The target is the dUMP-forming dCTP deaminase from Alkalispirochaeta, an enzyme that turns dCTP into dUMP; the sequence used here may be one domain of it.

Target sequence: MILSGREIKSHLGERIVIDPFSDSQLNPNSYNLKLHNMLRVYRNRTLDMRVENFSDEVSIPPEGLLLEPQKLYLGRTVEFTATDGFVPMLEGRSSVGRLGLFIHVTAGFGDVGFRGFWTLEMFCVQPIRIYAGVEICQIFYHTLEGAYEPYQSGKYQNNQGIQHSLLYRDFQGS

The starting design is a minibinder of 71 residues.

Starting design: GPPPRELTPAELAEAKRSLRRYKRLFERAEESGDDDDREAAREAEDAHFALGRRAKRNGVDSYDMTKQLSR

Predicted complex (target, then binder):
Amino acid sequence: MILSGREIKSHLGERIVIDPFSDSQLNPNSYNLKLHNMLRVYRNRTLDMRVENFSDEVSIPPEGLLLEPQKLYLGRTVEFTATDGFVPMLEGRSSVGRLGLFIHVTAGFGDVGFRGFWTLEMFCVQPIRIYAGVEICQIFYHTLEGAYEPYQSGKYQNNQGIQHSLLYRDFQGS
Amino acid sequence: GPPPRELTPAELAEAKRSLRRYKRLFERAEESGDDDDREAAREAEDAHFALGRRAKRNGVDSYDMTKQLSR
Repeated sequence: MILSGREIKSHLGERIVIDPFSDSQLNPNSYNLKLHNMLRVYRNRTLDMRVENFSDEVSIPPEGLLLEPQKLYLGRTVEFTATDGFVPMLEGRSSVGRLGLFIHVTAGFGDVGFRGFWTLEMFCVQPIRIYAGVEICQIFYHTLEGAYEPYQSGKYQNNQGIQHSLLYRDFQGS
Repeated sequence: GPPPRELTPAELAEAKRSLRRYKRLFERAEESGDDDDREAAREAEDAHFALGRRAKRNGVDSYDMTKQLSR
């Protein structure tokens, strides 16, 4: 079951943290999350899963940043979110998708107790100017039935800010 | 029944400290990957949620409390 916006409100501070919180971002069945002004972009055009692919930090200026197609932008949410006993899930928004800007979230089905700032994998089909603070995606809260294993934080590390892919480490331990 | 009350200034200060401590410990645990740091972050999370539940039991509306914390 997905919590309605009314149910999200009823659990704030009790089982749901959204910080900062704004009433205007609450939807009937979700909560909109804002894009932070910091992005990371891979330096090289060709990426190789077997090596560390270095990235550069890019800030979105007040006049907006023009995103290019065929390029991956790693962003994050402004908000810190946490929950006790709910399963959070992030999705893009249709109004953003209809501009050809697509948002993938690595943990689309978050484990029970997943928390933090969310990393957004963003790409566009044609050039688009984006702005920091735009309500770029939304979070849903699912109920979980039955007993569950506690979330093991650190198993999938997300270092401070935005972290580029660490997949290359899987090849170093073999 | 009676309308929900707001957090007192002392309660609000406590809640803000709790949230800041939790976020700081969460960030430390993410950076270090150390099990002791993860446990401290989990304890801070539990304490913050317990504080919120206590406020609700004492007549504070969860929505109003969250808005106070966000200012």

Three of its helices meet the target. On helix 1, the binder's Leu19 and Lys23 sit by the target's Asp19, with Lys23 forming a salt bridge to it, while Tyr22 and Phe26 lie near the target's Phe80. On helix 2, Glu45 pairs with the target's Arg115, Phe49 lies across residues 14 to 17 and 82 to 84, and Arg53 and Lys56 reach acidic residues, Asp84 and Glu14 respectively. On helix 3, Ser62, Tyr63, Thr66, Lys67 and Ser70 follow the target from Leu12 to Asp23.

Every structure and every binding outcome below is computed, and none has been measured. Each mutant is built on the best design so far, called the baseline, and its replacements are kept only if it is predicted to do better.

The first mutant combines Leu19 to Met with Phe49 to Tyr. In the baseline, Leu19 touches the target's Asp19, and Phe49 touches Glu14, Arg15, Ile16, Val17, Ala82, Thr83 and Asp84. Relative to the baseline, the pair is predicted to make the interaction with the target much weaker, so the baseline stands. Neither new side chain gets a placement that can be trusted. Tyr49 keeps the ring but adds a polar hydroxyl, which may suit this surface poorly, though the pair cannot say which replacement does the harm.

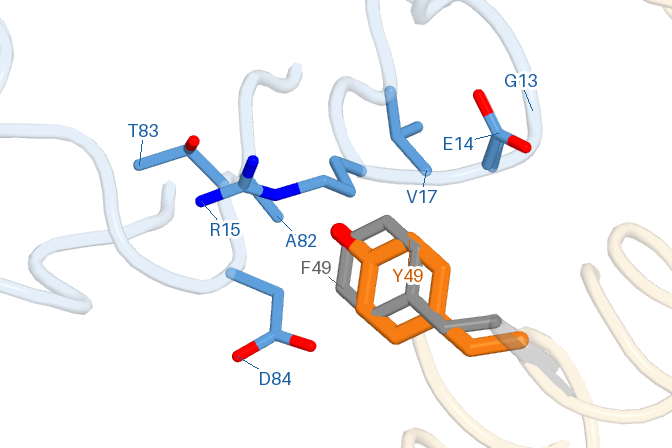
Close-up of Phe49 to Tyr, laid onto the starting design's pose, with the old side chain gray, the new one orange and the target's residues, among them Glu14, Val17, Ala82 and Asp84, blue. In every panel, a dashed line is a polar contact in that particular model; only those that persist from model to model count as bonds in the text.

The next mutant carries one replacement, Phe49 to Thr, at the same broad contact with target residues 14 to 17 and 82 to 84. On this prediction, it would make binding far weaker, and the baseline is unchanged. The model offers no reliable position for Thr49. A likely reason is size: threonine is much smaller than phenylalanine and more polar, so it can cover little of that surface.

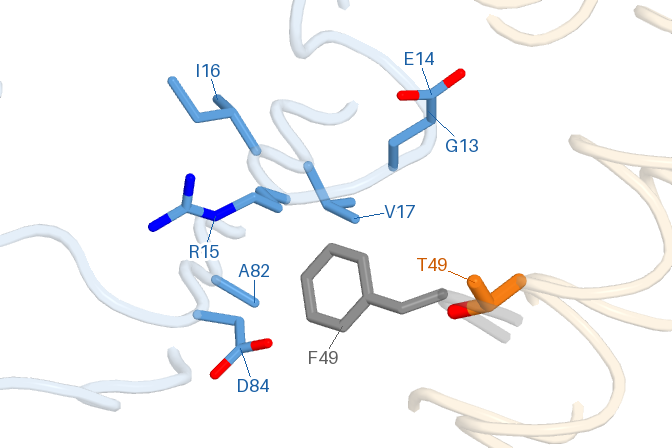
Close-up of Phe49 to Thr, with the target's Glu14, Arg15, Ile16, Val17, Ala82 and Asp84.

Another mutant pairs Leu19 to Tyr with Phe49 to Asp. Leu19 again starts against the target's Asp19, and Phe49 against its wide patch. The double mutant is thought to leave this binder far less able to bind the target, and neither replacement is kept. Both new residues lack a dependable pose. Aspartate puts a negative charge where a greasy ring was, close to the target's own Glu14 and Asp84, which probably hurts; the share owed to Tyr19 is unknown.

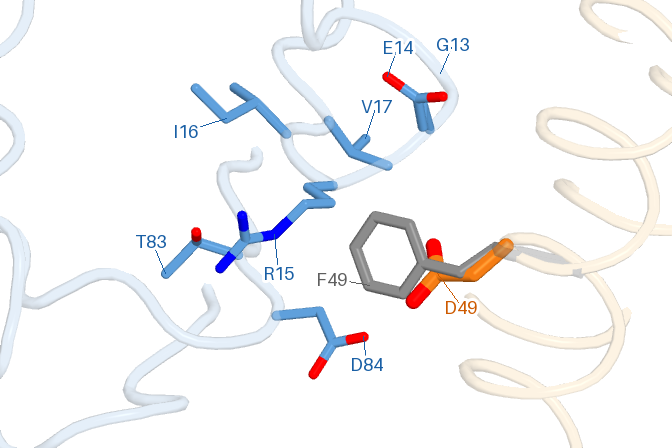
Close-up of Phe49 to Asp, laid onto the earlier design's pose, with the target's Glu14, Arg15, Ile16, Val17, Thr83 and Asp84.

Here the replacements are Tyr22 to Ser, on helix 1, and Gly33 to Met, in a loop. Tyr22 lies against the target's Phe80 and Ala82, while Gly33 has no steady contact. The predicted effect of this pair on target engagement is a reduction relative to the baseline, which stays as it was. Ser22 loses its hold on the target, and Met33 only grazes Gly154. Glu30 and Ser70 pick up contacts with the target's Asn158 and Pro20, but Ser62 no longer rests on Leu12. Losing an aromatic ring beside Phe80 is a plausible cause, although the two replacements are not separated.

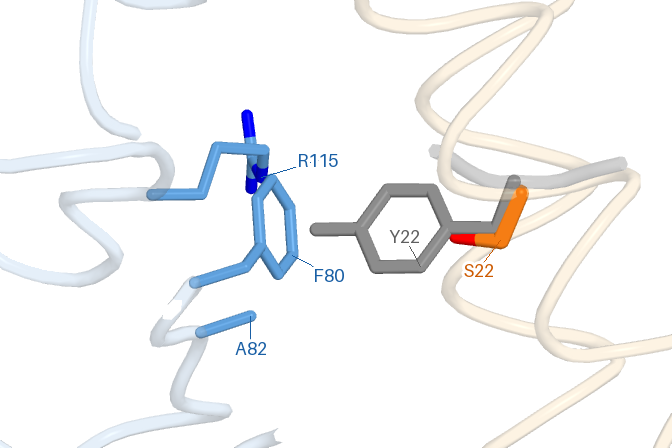
Close-up of Tyr22 to Ser, with the target's Phe80, Ala82 and Arg115.

This mutant joins Leu19 to Tyr with Phe49 to Ile. The old residues are the same two, one at the target's Asp19 and the other across residues 14 to 17 and 82 to 84. Taken together, the replacements may well bind the target far less tightly than the baseline, by this prediction, and are dropped. Again the model cannot place either new side chain with confidence. Isoleucine is hydrophobic but has no ring, which hints that greasiness alone is not enough at position 49, with the caveat that Tyr19 is present too.

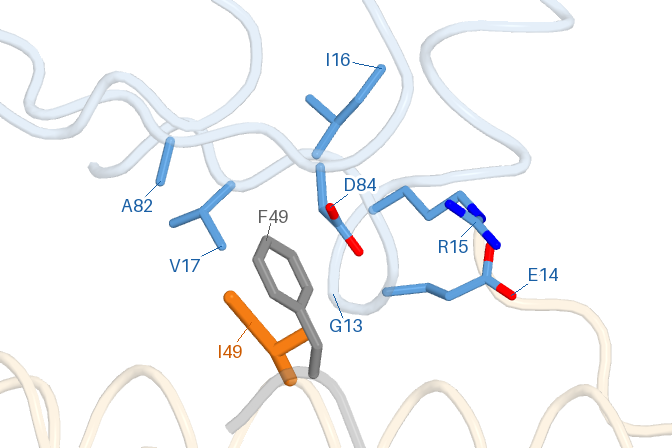
Close-up of Phe49 to Ile, with the target's Glu14, Arg15, Ile16, Val17, Ala82 and Asp84.

Phe26 to Met is tried by itself. Phe26, on helix 1, touches the target's Phe80, Arg115 and Gly116. Modelling suggests that, upon this replacement, the binder retains its affinity for the target, about level with the baseline, so Phe26 stays. Met26 keeps Phe80 and Arg115 but gives up Gly116, while Glu45 and Ser70 gain contacts with Arg115 and Pro20. Methionine is also large and hydrophobic, which probably explains the even result.

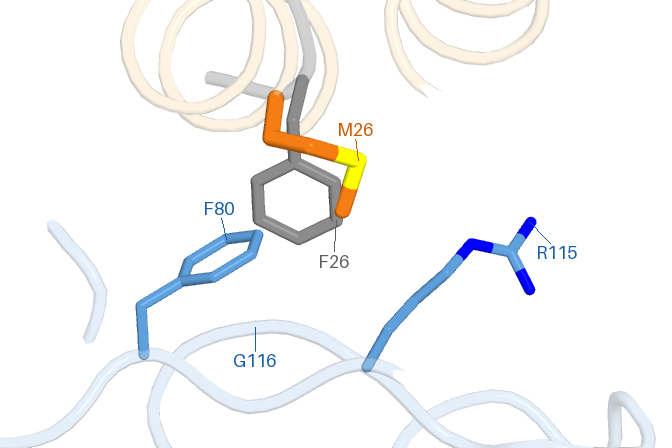
Close-up of Phe26 to Met, with the target's Phe80, Arg115 and Gly116.

His48 to Trp and Leu69 to His come next as a pair. His48, on helix 2, makes only slight contact with the target's Gly13 and Val17, and Leu69, on helix 3, makes none that lasts. Relative to the baseline, the pair is predicted to make the interaction with the target weaker, and it is set aside. Trp48 does press more fully on Gly13 and Val17, and His69 brushes Asp19. However, Arg53 loses its hydrogen bond to the backbone of Glu14, Ser62 leaves Leu12 and Thr66 leaves Phe21. The bulky tryptophan may disturb its neighbors, but the blame cannot be divided.

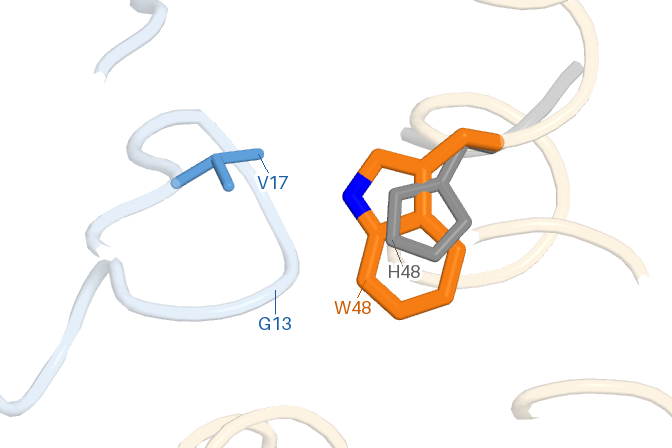
Close-up of His48 to Trp, with the target's Gly13 and Val17.

In this mutant, Glu45 becomes Tyr. Glu45, on helix 2, forms a salt bridge with the target's Arg115. On this prediction, Glu45 to Tyr would make binding weaker, and Glu45 remains in the baseline. The new tyrosine has no trustworthy pose. The simplest inference is that an uncharged side chain cannot replace the charge pairing with Arg115.

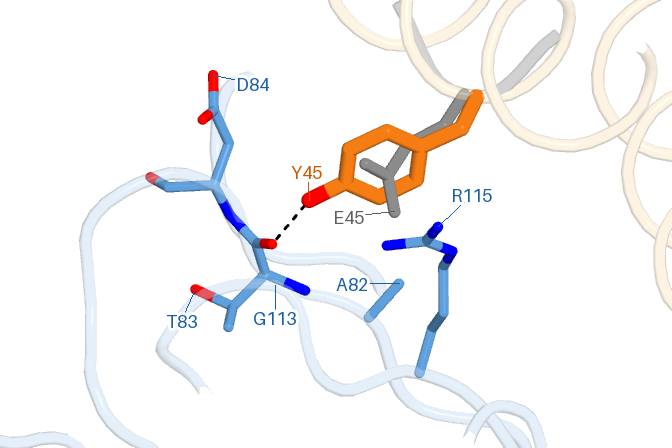
Close-up of Glu45 to Tyr, with the target's Ala82, Thr83, Asp84, Gly113 and Arg115.

Two replacements, Phe26 to Met and Ser62 to Gly, are now made at once. Phe26 touches Phe80, Arg115 and Gly116 of the target; Ser62, at helix 3, touches Leu12 and hydrogen-bonds to its backbone. The double mutant is thought to leave this binder far better able to bind the target, and it becomes the new baseline with Met26 and Gly62. The contacts don't explain this: Gly62 only skims Leu12 and Gly13, Arg53 lets go of Glu14, and Met65 leaves Gly13, against small gains by Glu45 and Ser70. Since Met26 alone came out about even, the gain points to Gly62 or to the combination, but Gly62 has not been tested alone.

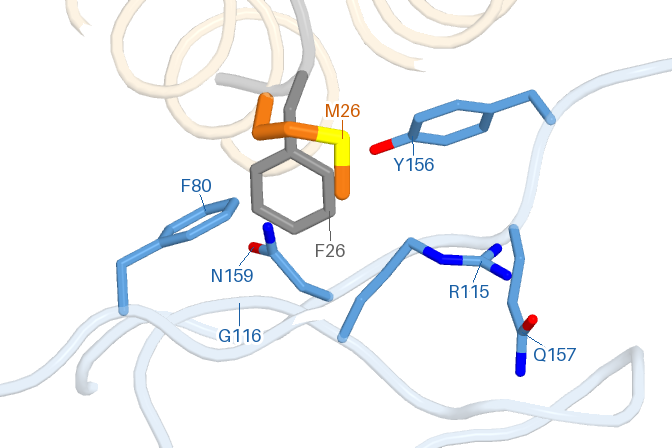
Close-up of Phe26 to Met, with the target's Phe80, Arg115, Gly116, Tyr156, Gln157 and Asn159.

From this baseline, Met26 is changed to Asp. Met26 lies against the target's Phe80 and Arg115. The effect of Met26 to Asp on target engagement is predicted to be a reduction relative to the baseline, so Met26 is kept. Asp26 forms a salt bridge with Arg115 but loses Phe80, even as Tyr22 and Arg38 gain contacts with Arg115 and Ser153. Apparently the new charge pairing does not repay the lost hydrophobic contact.

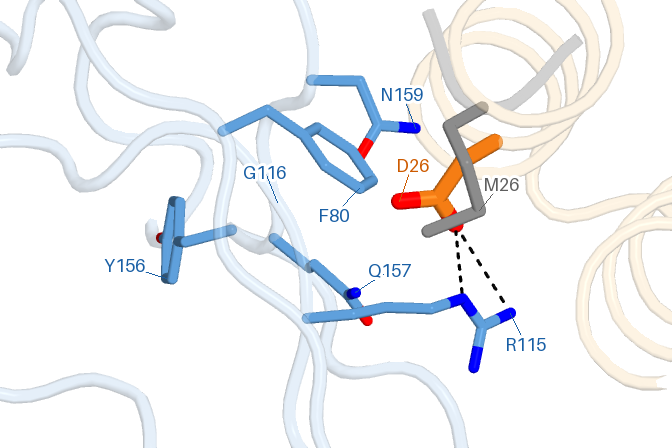
Close-up of Met26 to Asp, with the target's Phe80, Arg115, Gly116, Tyr156, Gln157 and Asn159.

The same position is then given the opposite charge, Met26 to Lys, starting from the same contacts with Phe80 and Arg115. Taken alone, the Lys26 mutant may well bind the target less tightly than the baseline, according to the model, and Met26 stays. Lys26 still touches Arg115 but not Phe80. It places a positive charge beside another one, a likely penalty on top of the lost contact.

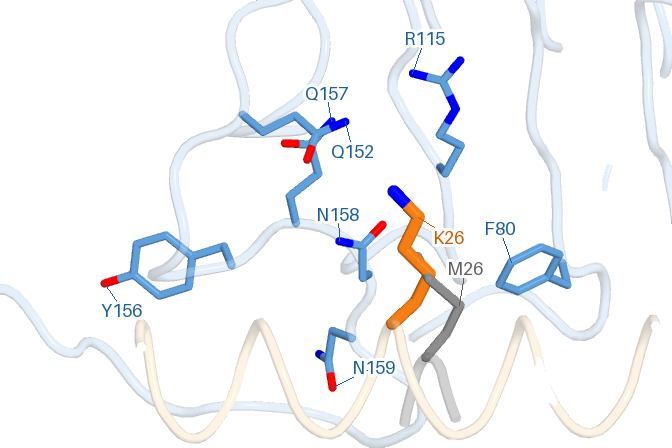
Close-up of Met26 to Lys, with the target's Phe80, Arg115, Gln152, Tyr156, Gln157, Asn158 and Asn159.

Glu45 to Tyr returns, now joined by Ser70 to Gln. In this baseline, Glu45 both leans on Arg115 and forms a salt bridge with it, while Ser70, on helix 3, touches Pro20 and Phe21 and hydrogen-bonds to the backbone of Phe21. Modelling suggests that, upon this double replacement, the binder loses much of its affinity for the target, and the baseline holds. Tyr45 now reaches Ala82 and Arg115 and hydrogen-bonds to the backbone of Thr83, and Gln70 keeps all of Ser70's contacts, though Thr66 loses Leu12. Loss of the salt bridge is again a plausible cause, but the pair does not isolate it.

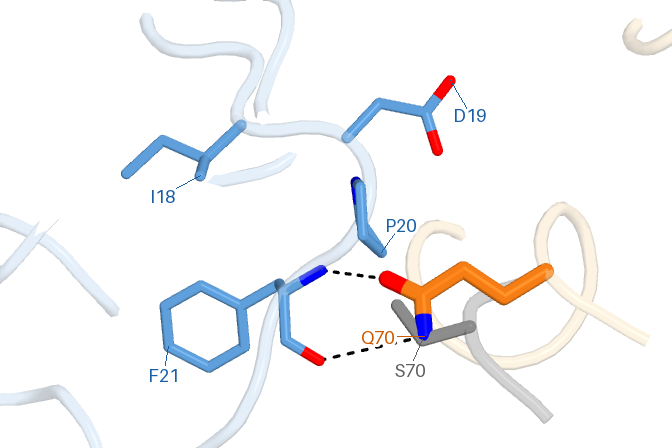
Close-up of Ser70 to Gln, with the target's Ile18, Asp19, Pro20 and Phe21.

Phe49 is next replaced by Leu, with no other change. In this baseline, Phe49 touches Glu14, Arg15, Val17, Ala82, Thr83 and Asp84. Relative to the baseline, Phe49 to Leu is predicted to make the interaction with the target much weaker, and Phe49 is retained. Leu49 has only faint contact with Glu14 and Val17. Leucine is hydrophobic but smaller and without a ring, so it probably leaves much of the patch uncovered.

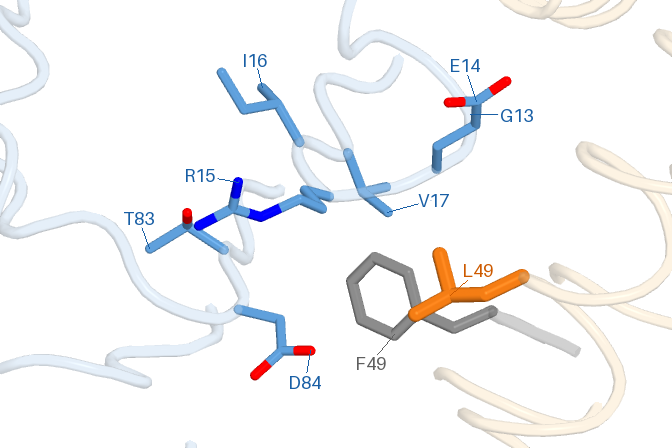
Close-up of Phe49 to Leu, with the target's Glu14, Arg15, Ile16, Val17, Thr83 and Asp84.

On helix 3, Lys67 becomes Ile. Lys67 forms a salt bridge with the target's Asp23. On this prediction, Lys67 to Ile would make binding weaker, and the lysine stays. Ile67 settles against Phe21 instead, and Glu45 loses some of its contact with Arg115. The hydrophobic contact seems not to make up for the lost charge pairing.

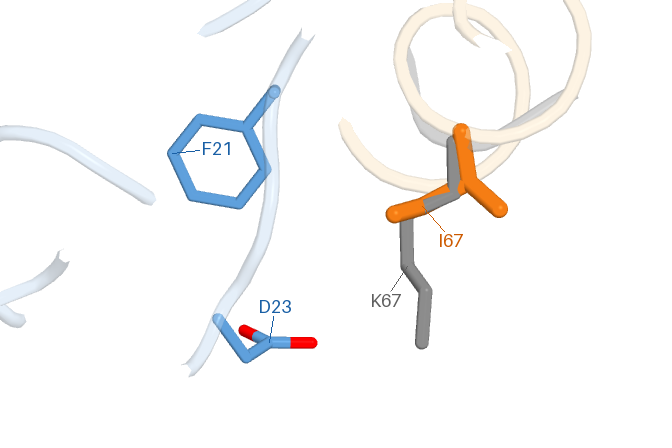
Close-up of Lys67 to Ile, with the target's Phe21 and Asp23.

Glu39 to Asp changes a helix 2 residue that has no steady contact with the target. The Asp39 mutant is thought to leave this binder about as able to bind the target, and the baseline does not change. Asp39 makes no steady contact either. It keeps the negative charge on a slightly shorter side chain, so an even result is unsurprising.

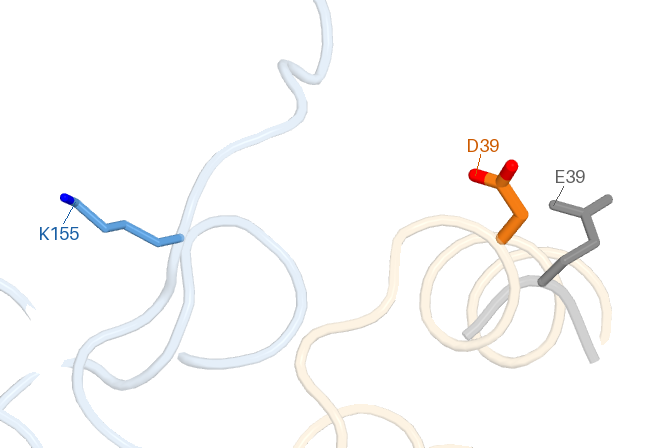
Close-up of Glu39 to Asp, with the target's Lys155.

Gly62 to Ile puts a large side chain where the baseline has none. Gly62 lightly meets the target's Leu12 and Gly13. The predicted effect of this replacement on target engagement is a large reduction relative to the baseline, so Gly62 remains. Ile62 has only light contact with Leu12 and Glu14. Arg53 regains Glu14 but comes near the like-charged Arg15, Tyr63 gains Leu12, and Lys56 loses Glu14. Added bulk is the likeliest problem.

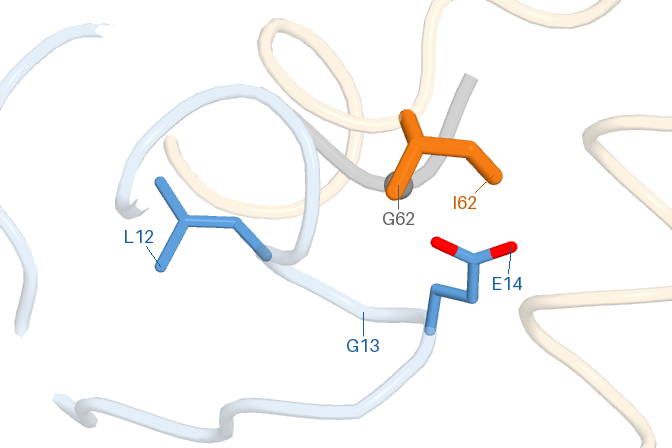
Close-up of Gly62 to Ile, with the target's Leu12, Gly13 and Glu14.

Position 39 is revisited with Glu39 to Arg, which reverses the charge of a residue that does not steadily touch the target. Taken alone, the Arg39 mutant may well bind the target about as tightly as the baseline, on this prediction, and is not carried forward. Arg39 also finds no steady contact, which fits a position too detached for its charge to matter much.

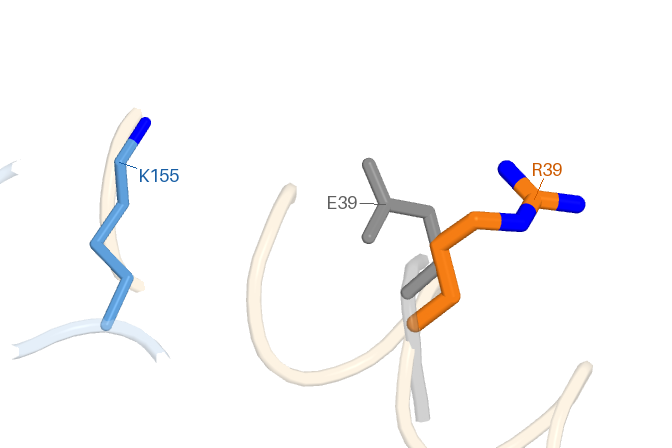
Close-up of Glu39 to Arg, with the target's Lys155.

Met26 to Leu keeps position 26 uncharged. Met26 touches the target's Phe80 and Arg115. Modelling suggests that, upon this replacement, the binder gains affinity for the target, and Leu26 joins Gly62 in the new baseline. Leu26 holds the same two residues. Arg53 regains its contact with Glu14 and the hydrogen bond to its backbone, while Glu45 loses some contact with Arg115. Leucine's hydrophobic character suits Phe80, but the contacts do not clearly show why it should outdo methionine.

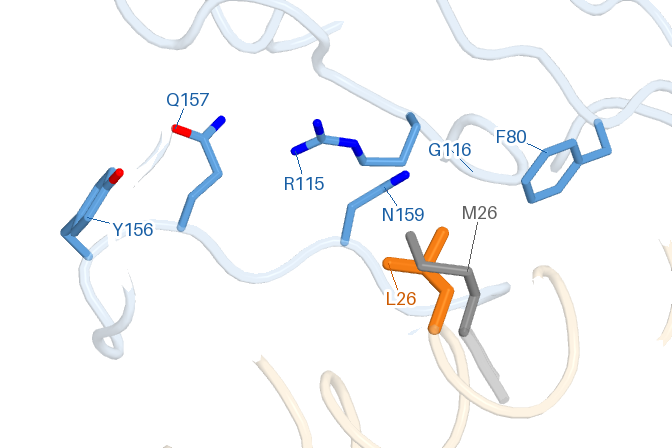
Close-up of Met26 to Leu, with the target's Phe80, Arg115, Gly116, Tyr156, Gln157 and Asn159.

That baseline is the best design overall, and it differs from the start by Phe26 to Leu and Ser62 to Gly.

Final design: GPPPRELTPAELAEAKRSLRRYKRLLERAEESGDDDDREAAREAEDAHFALGRRAKRNGVDGYDMTKQLSR

It is predicted to bind far better than the starting design, and its modelled interface is confident. The salt bridges from Lys23 to Asp19, Glu45 to Arg115, Arg53 to Asp84 and Lys67 to Asp23 are all present, and Glu30 now reaches Asn159 and Gln160.

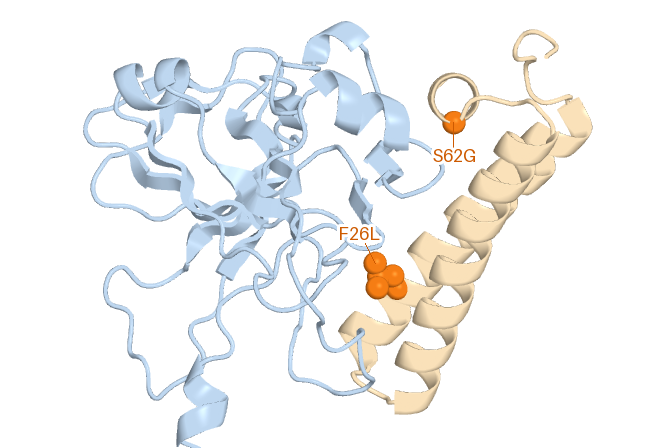
The whole final complex, with the target pale blue, the binder pale orange and the side chains that differ from the start shown as orange spheres.

What the predictions favor on this target is a hydrophobic core ringed by matched charges. Position 49 carries the most: it wants phenylalanine, set across target residues 14 to 17 and 82 to 84. Leucine and threonine each fail there by a wide margin on their own, and tyrosine, aspartate and isoleucine do so alongside changes at Leu19, whose own role therefore stays unclear. Position 26 wants an uncharged, hydrophobic side chain against Phe80, with leucine favored over methionine and either charge disfavored, even one that pairs with Arg115. Position 45 wants an acid facing Arg115, and position 67 a base facing Asp23; the replacements tried at each do worse. Position 62 favors glycine and should not be given a bulky isoleucine, though glycine's own benefit over serine was seen only together with Met26. An aromatic residue at position 22, beside Phe80 and Ala82, is probably worth keeping, on the weaker evidence of a paired change. Position 39 tolerates either charge and offers little to gain. Above all, an added contact is no guarantee: several mutants gain one and are still predicted to bind less well.